# Designing a minibinder against a Vibrio DUF2787 domain-containing protein

The target is a DUF2787 domain-containing protein from Vibrio.

Target sequence: MGSQLVTDKTVSLCFDESNVTVDLSCVPMAIFDLEISDGKRKRYLNLMFTVQTPTHLTQHVIDSQPRIETVLACHFYRHLKSYINYPPHLFYMEEILFHVSQSLYDLQVQWVDLKYIDINKSALMKNNR

Starting binder: NIDVDKFIEKFKREAEEAKNAEEVMELLKEAIEVRKRIADKEDGKKLYRAMYEVLFIAWRKSQ

Here is the predicted structure of the unmutated complex.
Amino acid sequence: MGSQLVTDKTVSLCFDESNVTVDLSCVPMAIFDLEISDGKRKRYLNLMFTVQTPTHLTQHVIDSQPRIETVLACHFYRHLKSYINYPPHLFYMEEILFHVSQSLYDLQVQWVDLKYIDINKSALMKNNR
Amino acid sequence: NIDVDKFIEKFKREAEEAKNAEEVMELLKEAIEVRKRIADKEDGKKLYRAMYEVLFIAWRKSQ
């Protein structure tokens, strides 16, 4: 036991093991019918994306949805008019991808891939669990 | 006119039969568009709950 480092010289502590053994998973994420507003008008956001993160953190990414919703609400408060005038295109999603990735930074997110976005006037659906 | 109960049954079945999470995500996109057309509040709630069940299926298939 005291010679573990000598027997296992490539394992110089957790950082070597972390670099070698960390598996990544793609976590599918969705936000349905999130109310967003710029103070003058309301819209409903539907967003689907995938998050690449170490496998042991996948549940924490899933549990981060309230943080993501808060960041998106703040983002759209400043920018909703832009999105309404220029309906989202995949290439214009970079700001959304950036905000989502920043909200997940402490979860070692490697990549965020936006799959679907829609901003709708109508509140035909209820956000009820 | 949409029969929401029949749509949900088909939606969940197709999600379980999907080959991978990407196919499930495509089904979810369709479900969002269907949900926009549902005026009845209780039917909307049913589909909303089903969409989260199917998102869980996508998560399972991504592992």
């Amino acid at each position: 036991m005291g010679s573990q480092l000598v027997t296992d010289k490539t394992v110089s502590l957790c950082f070597d093991e972390s670099n070698v053994t960390v598996d990544l998973s793609c976590v599918p994420m969705a936000i349905f019918d999130l109310e967003i507003s710029d103070g003058k008008r309301k819209r409903y956001l539907n967003l689907m994306f995938t998050v690449q993160t170490p496998t042991h953190l996948t549940q924490h990414v899933i549990d981060s949805q309230p943080r993501i919703e808060t960041v998106l609400a703040c983002h759209f408060y400043r920018h909703l008019k832009s999105y309404i005038n220029y309906p989202p295109h995949l290439f214009y999603m970079e700001e959304i991808l950036f905000h989502v990735s920043q909200s997940l930074y402490d979860l070692q997110v490697q990549w965020v891939d936006l799959k679907y976005i829609d901003i709708n006037k109508s509140a035909l659906m209820k956000n009820n669990r | 006119n949409i029969d929401v109960d029949k749509f949900i049954e088909k939606f969940k079945r197709e999600a379980e039969e999907a080959k991978n999470a990407e196919e499930v995500m495509e089904l979810l996109k369709e479900a969002i568009e269907v949900r926009k057309r549902i005026a009845d509040k209780e039917d909307g709630k049913k589909l909303y709950r089903a969409m989260y069940e199917v998102l869980f299926i996508a998560w399972r298939k991504s592992q």

All structures and binding effects described here are predicted, and nothing has been measured.

## Round 1: Leu28Ile/Met51Leu/Tyr52Glu

With Leu28Ile/Met51Leu/Tyr52Glu in the binder, predicted affinity decreases sharply, so the starting design remains the reference, meaning the best design so far. There, binder Leu28 rests against target Met48, while binder Met51 and Tyr52 lie against target Phe32. The variant cannot be placed reliably on the target. Putting a carboxylate beside a hydrophobic ring is a plausible cause, but the two conservative replacements may also contribute.

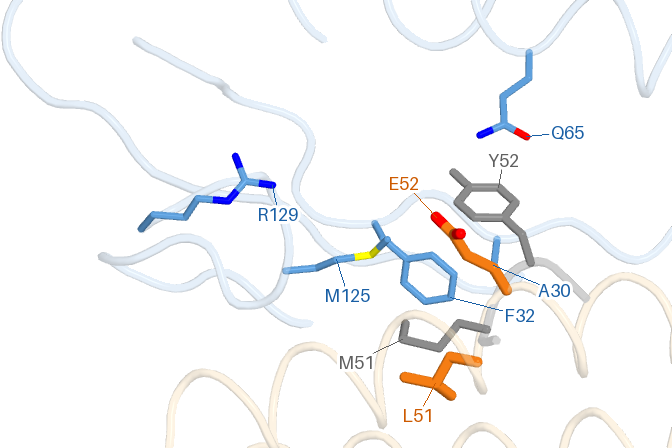
Binder Tyr52Glu and Met51Leu near target Ala30, Phe32 and Met125, with old side chains in gray, new ones in orange and target residues in blue. Dashes in these pictures mark polar contacts in a single prediction; the text goes by what most predictions agree on, which may be fewer bonds.

## Round 2: Trp59Arg

Trp59Arg is predicted to stabilize the complex greatly, and this variant becomes the reference. On binder helix 3, the tryptophan touches target Pro28 and Ile62. Arginine keeps both contacts and adds a hydrogen bond to the Pro28 backbone. The likely advantage is that its flexible stem supplies nonpolar surface while its tip reaches a carbonyl that the rigid indole does not.

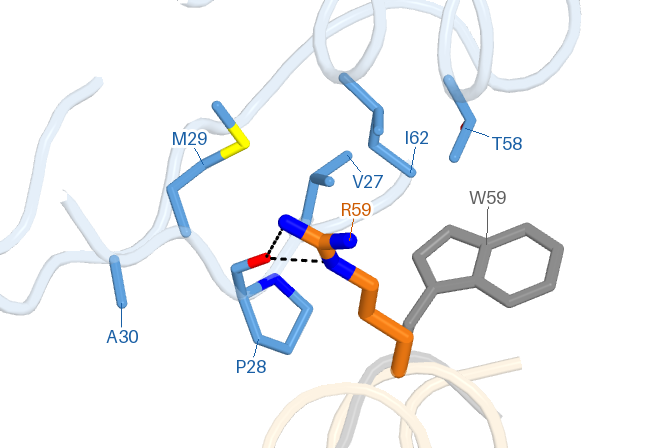
Binder Trp59Arg with target Pro28, Met29 and Ile62.

## Round 3: Ala39Gly/Tyr48Met/Leu55Tyr

For Ala39Gly/Tyr48Met/Leu55Tyr, predicted affinity is much lower, and the reference stands. Binder Ala39 sits in a loop with no lasting target contact, Tyr48 meets target Phe32, and Leu55 covers target Pro28, Met29 and Ala30. No dependable binding geometry emerges for the variant. Tyrosine may be too bulky for the leucine's place, although its effect cannot be separated from the others.

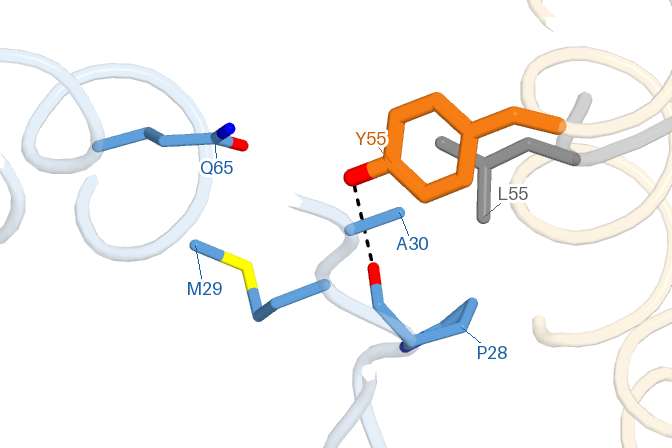
Binder Leu55Tyr with target Pro28, Met29, Ala30 and Gln65.

## Round 4: Leu28Arg/Lys45Arg/Ala58Ser

Leu28Arg/Lys45Arg/Ala58Ser is predicted to destabilize the complex severely and is dropped. In the reference, binder Leu28 nestles against target Phe32 and Met48, binder Ala58 touches target Pro28, and binder Lys45 has no consistent partner. The variant's placement is uncertain. Burying arginine's charge against phenylalanine and methionine looks like the most costly part, because neither can replace the water it gives up.

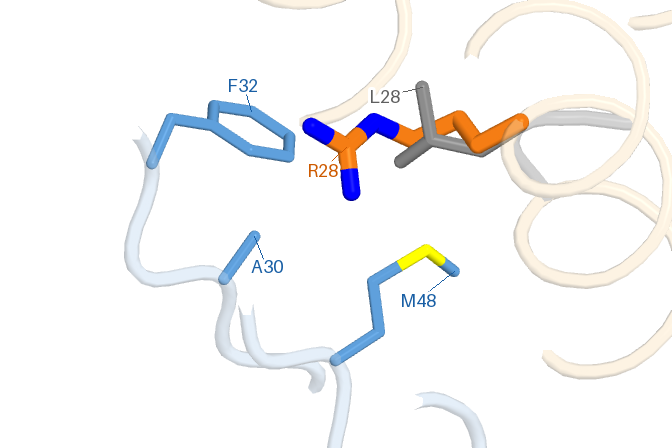
Binder Leu28Arg, overlaid on the reference pose, with target Ala30, Phe32 and Met48.

## Round 5: Ala39Glu/Leu55Gln/Ala58Tyr

After Ala39Glu/Leu55Gln/Ala58Tyr, predicted affinity decreases steeply, and none of the replacements is kept. The binder again has no well-defined position on the target. Its loop residue 39 lacks a steady contact to begin with, whereas its Leu55 and Ala58 cover the target strand around Pro28. Making one polar and the other much larger could spoil that close nonpolar fit.

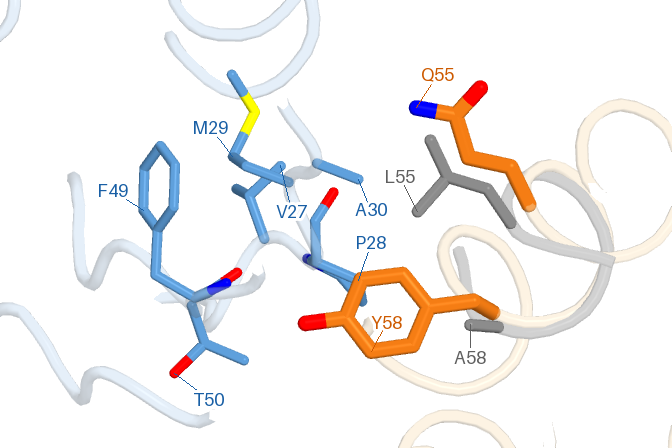
Binder Leu55Gln and Ala58Tyr, overlaid on the reference pose, with target Pro28, Met29, Ala30 and Phe49.

## Round 6: Met25Phe/Ile32Val/Arg35Lys

With Met25Phe/Ile32Val/Arg35Lys, all on binder helix 2, predicted affinity increases, giving a new reference. Phe25 retains methionine's contacts with target Pro28 and Met48 and extends to target Phe49, Thr50 and Lys115. The smaller Val32 keeps target Tyr116 but exchanges target Phe32 and Met48 for Asn46. Lys35 still touches target Leu124 without arginine's hydrogen bond to its backbone, and binder Lys36 loses a hydrogen bond to target Tyr116. The broad reach of the new ring may outweigh these losses, though the replacements are assessed only as a group.

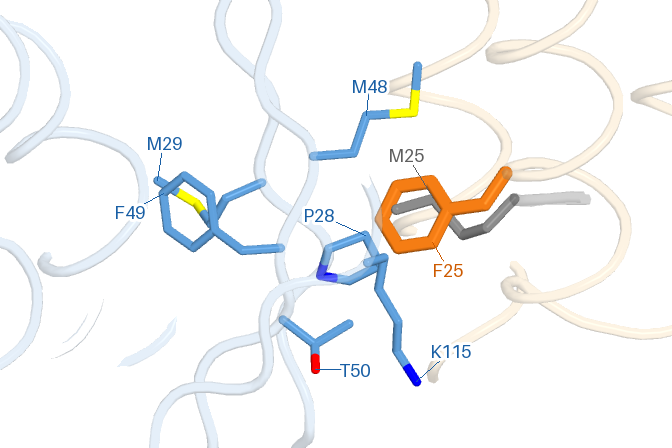
Binder Met25Phe with target Pro28, Met48, Phe49, Thr50 and Lys115.

## Round 7: Tyr48Phe

Tyr48Phe lowers predicted affinity, so the binder keeps its tyrosine. Either ring on helix 3 contacts target Phe32 and Leu124, and phenylalanine also reaches target Met125. The contacts do not explain why removing the hydroxyl is unfavorable.

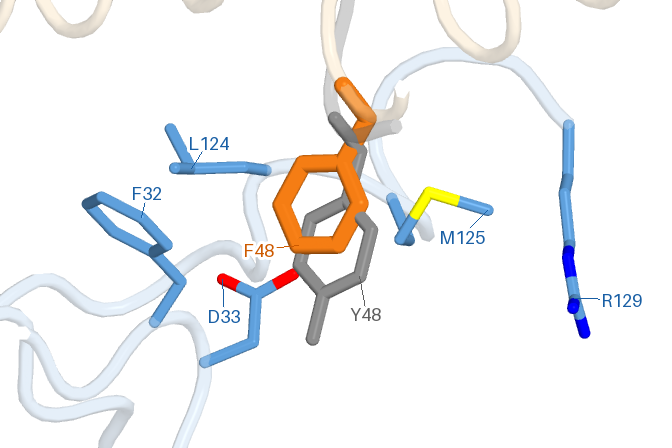
Binder Tyr48Phe with target Phe32, Asp33, Leu124 and Met125.

## Round 8: Lys29Glu

Lys29Glu is predicted to destabilize the complex strongly and is not retained. Glutamate lies against target Met48 and Tyr116 just as lysine does. Binder Val32 even gains a contact with target Met48, as does binder Tyr48 with target Asp33. Charge reversal may matter on a face that includes target Asp118, but the contacts themselves reveal no cause.

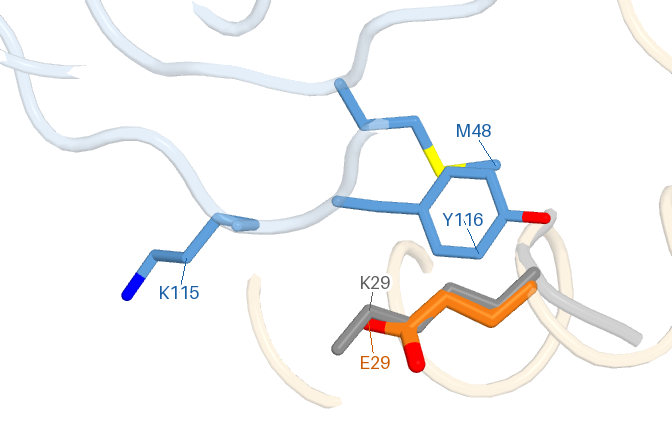
Binder Lys29Glu with target Met48, Lys115 and Tyr116.

## Round 9: Val32His/Leu55Arg/Ser62Ala

For Val32His/Leu55Arg/Ser62Ala, predicted affinity is far lower, leaving the reference unchanged. Beforehand, binder Val32 meets target Asn46 and Tyr116, Leu55 spans target Pro28 to Ala30, and Ser62 touches target Pro28. Afterward, no arrangement of the complex is trustworthy. A charge at binder position 55 probably suits this nonpolar strip poorly, though the accompanying replacements could share the blame.

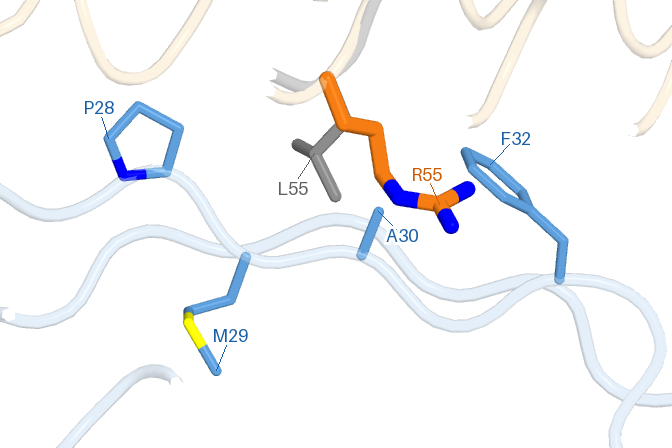
Binder Leu55Arg, overlaid on the reference pose, with target Pro28, Met29, Ala30 and Phe32.

## Round 10: Ala21Asp/Val32Phe/Ser62Gln

Ala21Asp/Val32Phe/Ser62Gln brings a large decrease in predicted affinity and is discarded. Binder Asp21 only grazes the target, as alanine does, and Gln62 preserves serine's contact with target Pro28. The new phenylalanine adds target Phe32 and Met48 to valine's partners, Asn46 and Tyr116. Meanwhile, binder Lys36 settles against target Asp118 and binder Phe25 loses target Phe49. The extra bulk may shift helix 2, so touching more residues locally need not improve the overall fit.

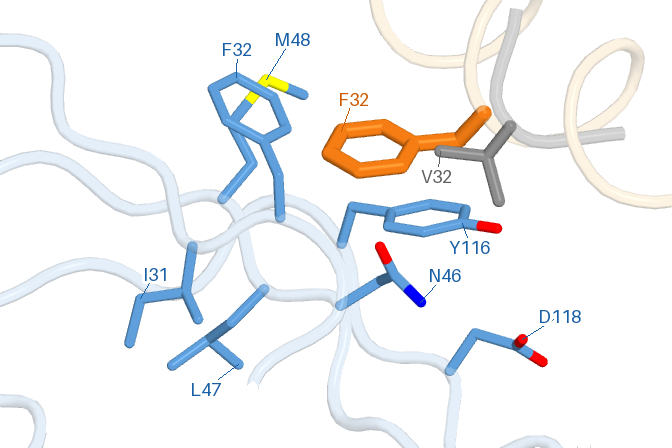
Binder Val32Phe with target Phe32, Asn46, Met48 and Tyr116.

## Round 11: Leu28Phe

With Leu28Phe, predicted affinity is much lower, and leucine stays. Leucine reaches both Phe32 and Met48 of the target, but the ring keeps only Met48. Its neighbors suffer too: binder Phe25 leaves target Phe49, and binder Lys29 leaves target Met48 and Tyr116. This suggests a space restricted in shape, where a rigid ring props helix 2 away from the surface.

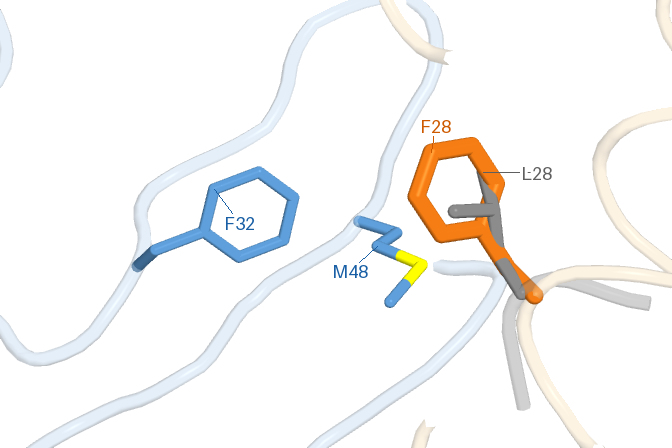
Binder Leu28Phe with target Phe32 and Met48.

## Round 12: Phe25Met/Gly44Ala/Arg59Trp

Phe25Met/Gly44Ala/Arg59Trp is predicted to destabilize the complex greatly, so the reference holds. Binder Met25 reaches only target Pro28 and Met48, and Trp59 keeps target Ile62 while losing both the contact and the hydrogen bond with Pro28. Binder Ala44 sits more firmly against target Leu124 than glycine does. Two of these replacements restore starting residues, which supports the value of Phe25 and Arg59 without showing how much each contributes.

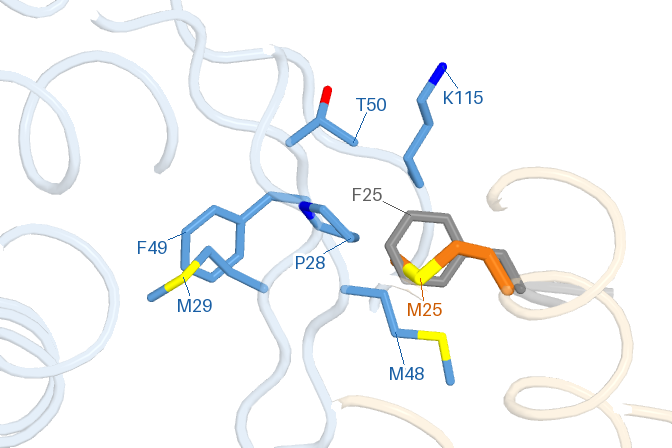
Binder Phe25Met with target Pro28, Met48, Phe49, Thr50 and Lys115.

## Round 13: Lys29Leu

On making Lys29Leu, predicted affinity decreases sharply, and lysine is retained. Leucine preserves the contacts with target Met48 and Tyr116. Elsewhere, binder Lys35 gains target Met125 and binder Ser62 hydrogen-bonds to the backbone of target Cys26, but binder Lys36 loses its salt bridge to target Asp118. Since both an acidic and a nonpolar replacement fare badly, position 29 seems to need lysine's combination of a long stem and a positive tip.

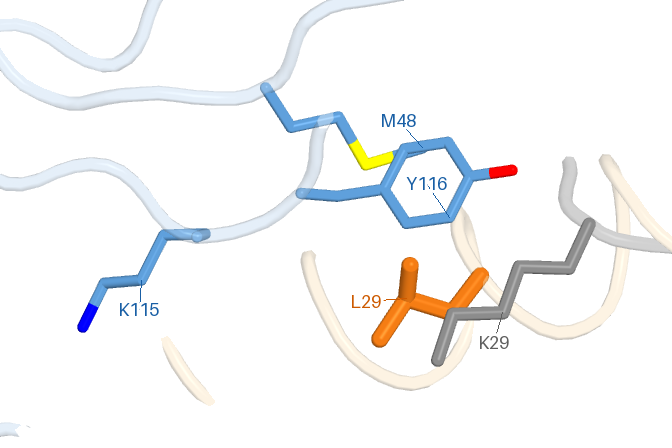
Binder Lys29Leu with target Met48, Lys115 and Tyr116.

## Round 14: Lys29His/Tyr52Arg/Leu55Ala

Lys29His/Tyr52Arg/Leu55Ala gives far lower predicted affinity and is set aside. Binder His29 keeps target Tyr116 but loses target Met48. Binder Tyr52 lies against target Phe32 and hydrogen-bonds to its backbone, whereas arginine finds no stable partner. Binder Ala55 merely brushes target Ala30, uncovering the strip that leucine spans. A new contact from binder Ala21 to target Pro28 and a hydrogen bond from binder Lys35 to target Asn127 apparently cannot offset losses on both helices.

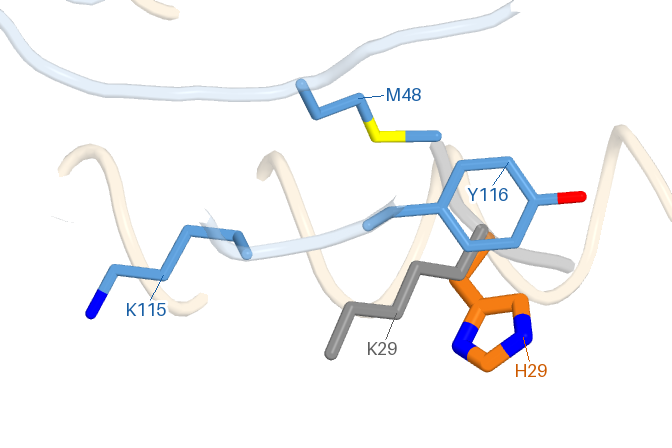
Binder Lys29His with target Met48, Lys115 and Tyr116.

## Round 15: Lys35Asn/Met51Lys/Phe56Gly/Arg59Gln

For Lys35Asn/Met51Lys/Phe56Gly/Arg59Gln, predicted affinity is higher, and all four replacements enter the reference. Binder Asn35 still touches target Leu124, Lys51 still touches target Phe32, and position 56 has no persistent target contact either way. Binder Gln59 keeps target Pro28 and Ile62, with its amide taking over the hydrogen bond to the Pro28 backbone, so that bond does not require a positive charge. Binder Phe25 loses target Thr50, and binder Leu55 loses target Pro28. These contacts do not account for the gain, and no single replacement can be credited.

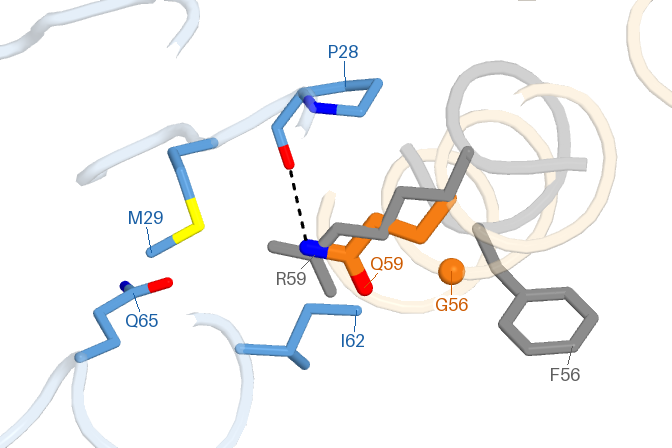
Binder Arg59Gln and Phe56Gly with target Pro28, Met29, Ile62 and Gln65.

## Round 16: Glu33Asp

Glu33Asp leaves predicted affinity essentially unchanged, and the reference keeps glutamate. On binder helix 2, Glu33 hydrogen-bonds to target Tyr116, while the shorter aspartate makes no lasting contact. The bond probably adds little, perhaps because water can satisfy both groups about as well.

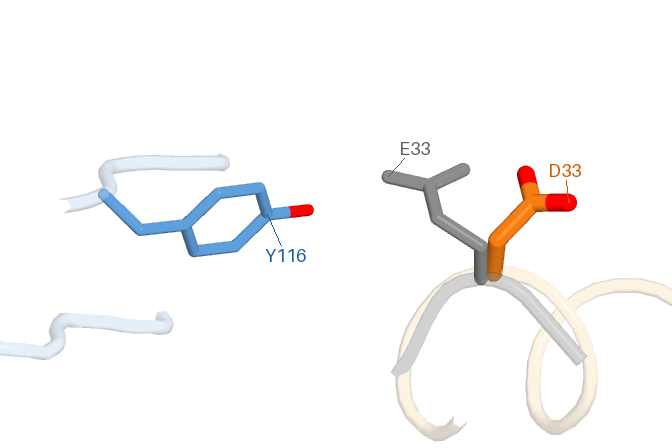
Binder Glu33Asp with target Tyr116.

## Round 17: Ala39Ile

With Ala39Ile, predicted affinity is about the same, so alanine remains. Either loop residue only skims target Asn127. Binder Val32 gains target Asn46 and binder Lys51 forms a salt bridge with target Asp33, while binder Asn35, Tyr48 and Ala58 lose target Leu124, Met125 and Pro28, respectively. These shifts may cancel, and the larger side chain appears to find nothing useful to cover.

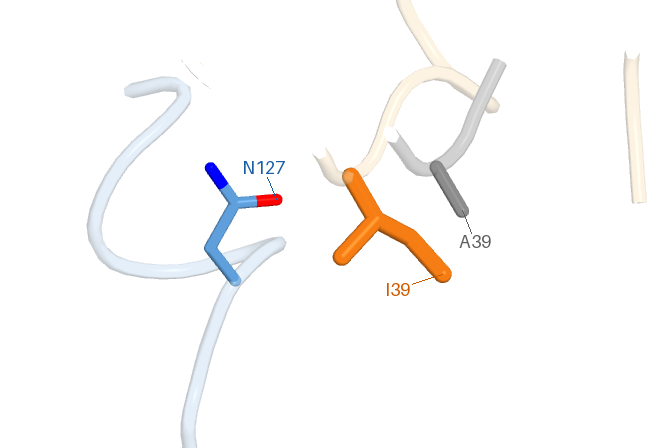
Binder Ala39Ile with target Asn127.

## Round 18: Gln59Glu

Gln59Glu is predicted to destabilize the complex and is not carried forward. Glutamate has nearly the same shape and still touches target Pro28 and Ile62, but its carboxylate cannot donate the hydrogen bond to the Pro28 backbone. Other contacts shift too: binder Val32 gains target Asn46, binder Asn35 hydrogen-bonds to target Asp33, and binder Tyr48 trades target Met125 for Asp33. The missing backbone bond is the likeliest cause, since arginine and glutamine make it while the less favorable tryptophan and glutamate do not.

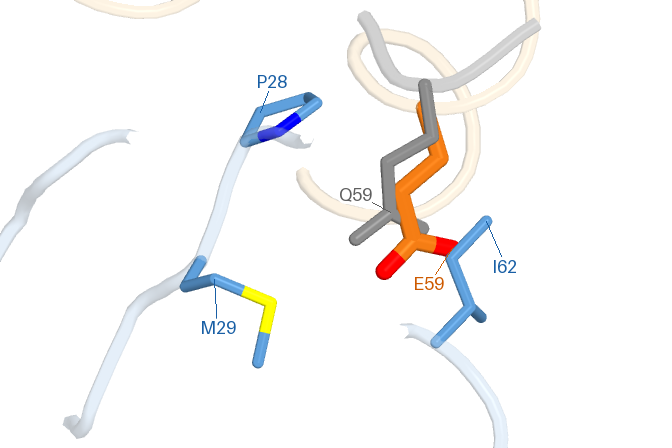
Binder Gln59Glu with target Pro28, Met29 and Ile62.

## Round 19: Tyr48Ile

After Tyr48Ile, predicted affinity holds roughly level, and the reference is unchanged. Isoleucine gives up tyrosine's contacts with target Phe32 and Met125 and meets target Asp33 instead. Binder Lys51 gains a salt bridge to that aspartate, binder Val32 and Leu55 pick up target Asn46 and Pro28, respectively, and binder Asn35 loses target Leu124. The gains may compensate for the missing ring. Aromaticity therefore seems dispensable here, and the earlier penalty for phenylalanine, in a different background, remains unexplained.

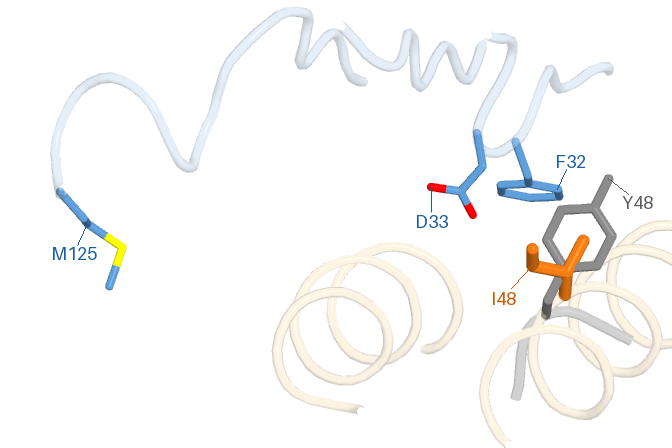
Binder Tyr48Ile with target Phe32, Asp33 and Met125.

## The resulting design

The best design overall is the reference from round 15, whose predicted affinity is far higher than that of the starting binder. It carries Met25Phe/Ile32Val/Arg35Asn/Met51Lys/Phe56Gly/Trp59Gln, and its interface is modelled with confidence.

Final binder: NIDVDKFIEKFKREAEEAKNAEEVFELLKEAVEVNKRIADKEDGKKLYRAKYEVLGIAQRKSQ

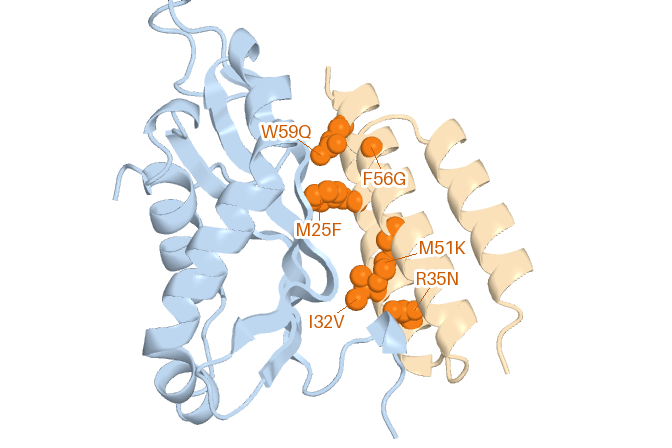
The whole final complex, with the target in pale blue, the binder in pale orange and side chains that differ from the start as orange spheres.

## What this target wants from a binder

The predictions favor two helices fitted closely over the target's largely nonpolar strand surface of Pro28, Ala30, Phe32, Met48 and Tyr116. On binder helix 2, the clearest preferences are leucine over phenylalanine at 28 and lysine over glutamate or leucine at 29. A broad phenylalanine at 25 and a compact valine at 32 also look favorable, although that evidence comes from combined replacements. Binder Lys36 adds a salt bridge to target Asp118.

On binder helix 3, the predictions favor a flexible hydrogen-bond donor at 59, glutamine or arginine, that reaches the backbone of target Pro28 while touching target Ile62. They also support keeping binder Tyr52 against target Phe32, leucine at 55 and a small alanine at 58, again on the evidence of grouped changes. Binder positions 33 and 39 tolerate the replacements tried, and position 48 gives mixed results.

The changes to avoid, according to these predictions, are extra bulk at binder positions 28, 32 or 58, acidic residues at 29, 52 or 59, and polar, charged or much smaller side chains at 55. Added contacts alone are a poor guide, since several variants gain them while predicted affinity falls.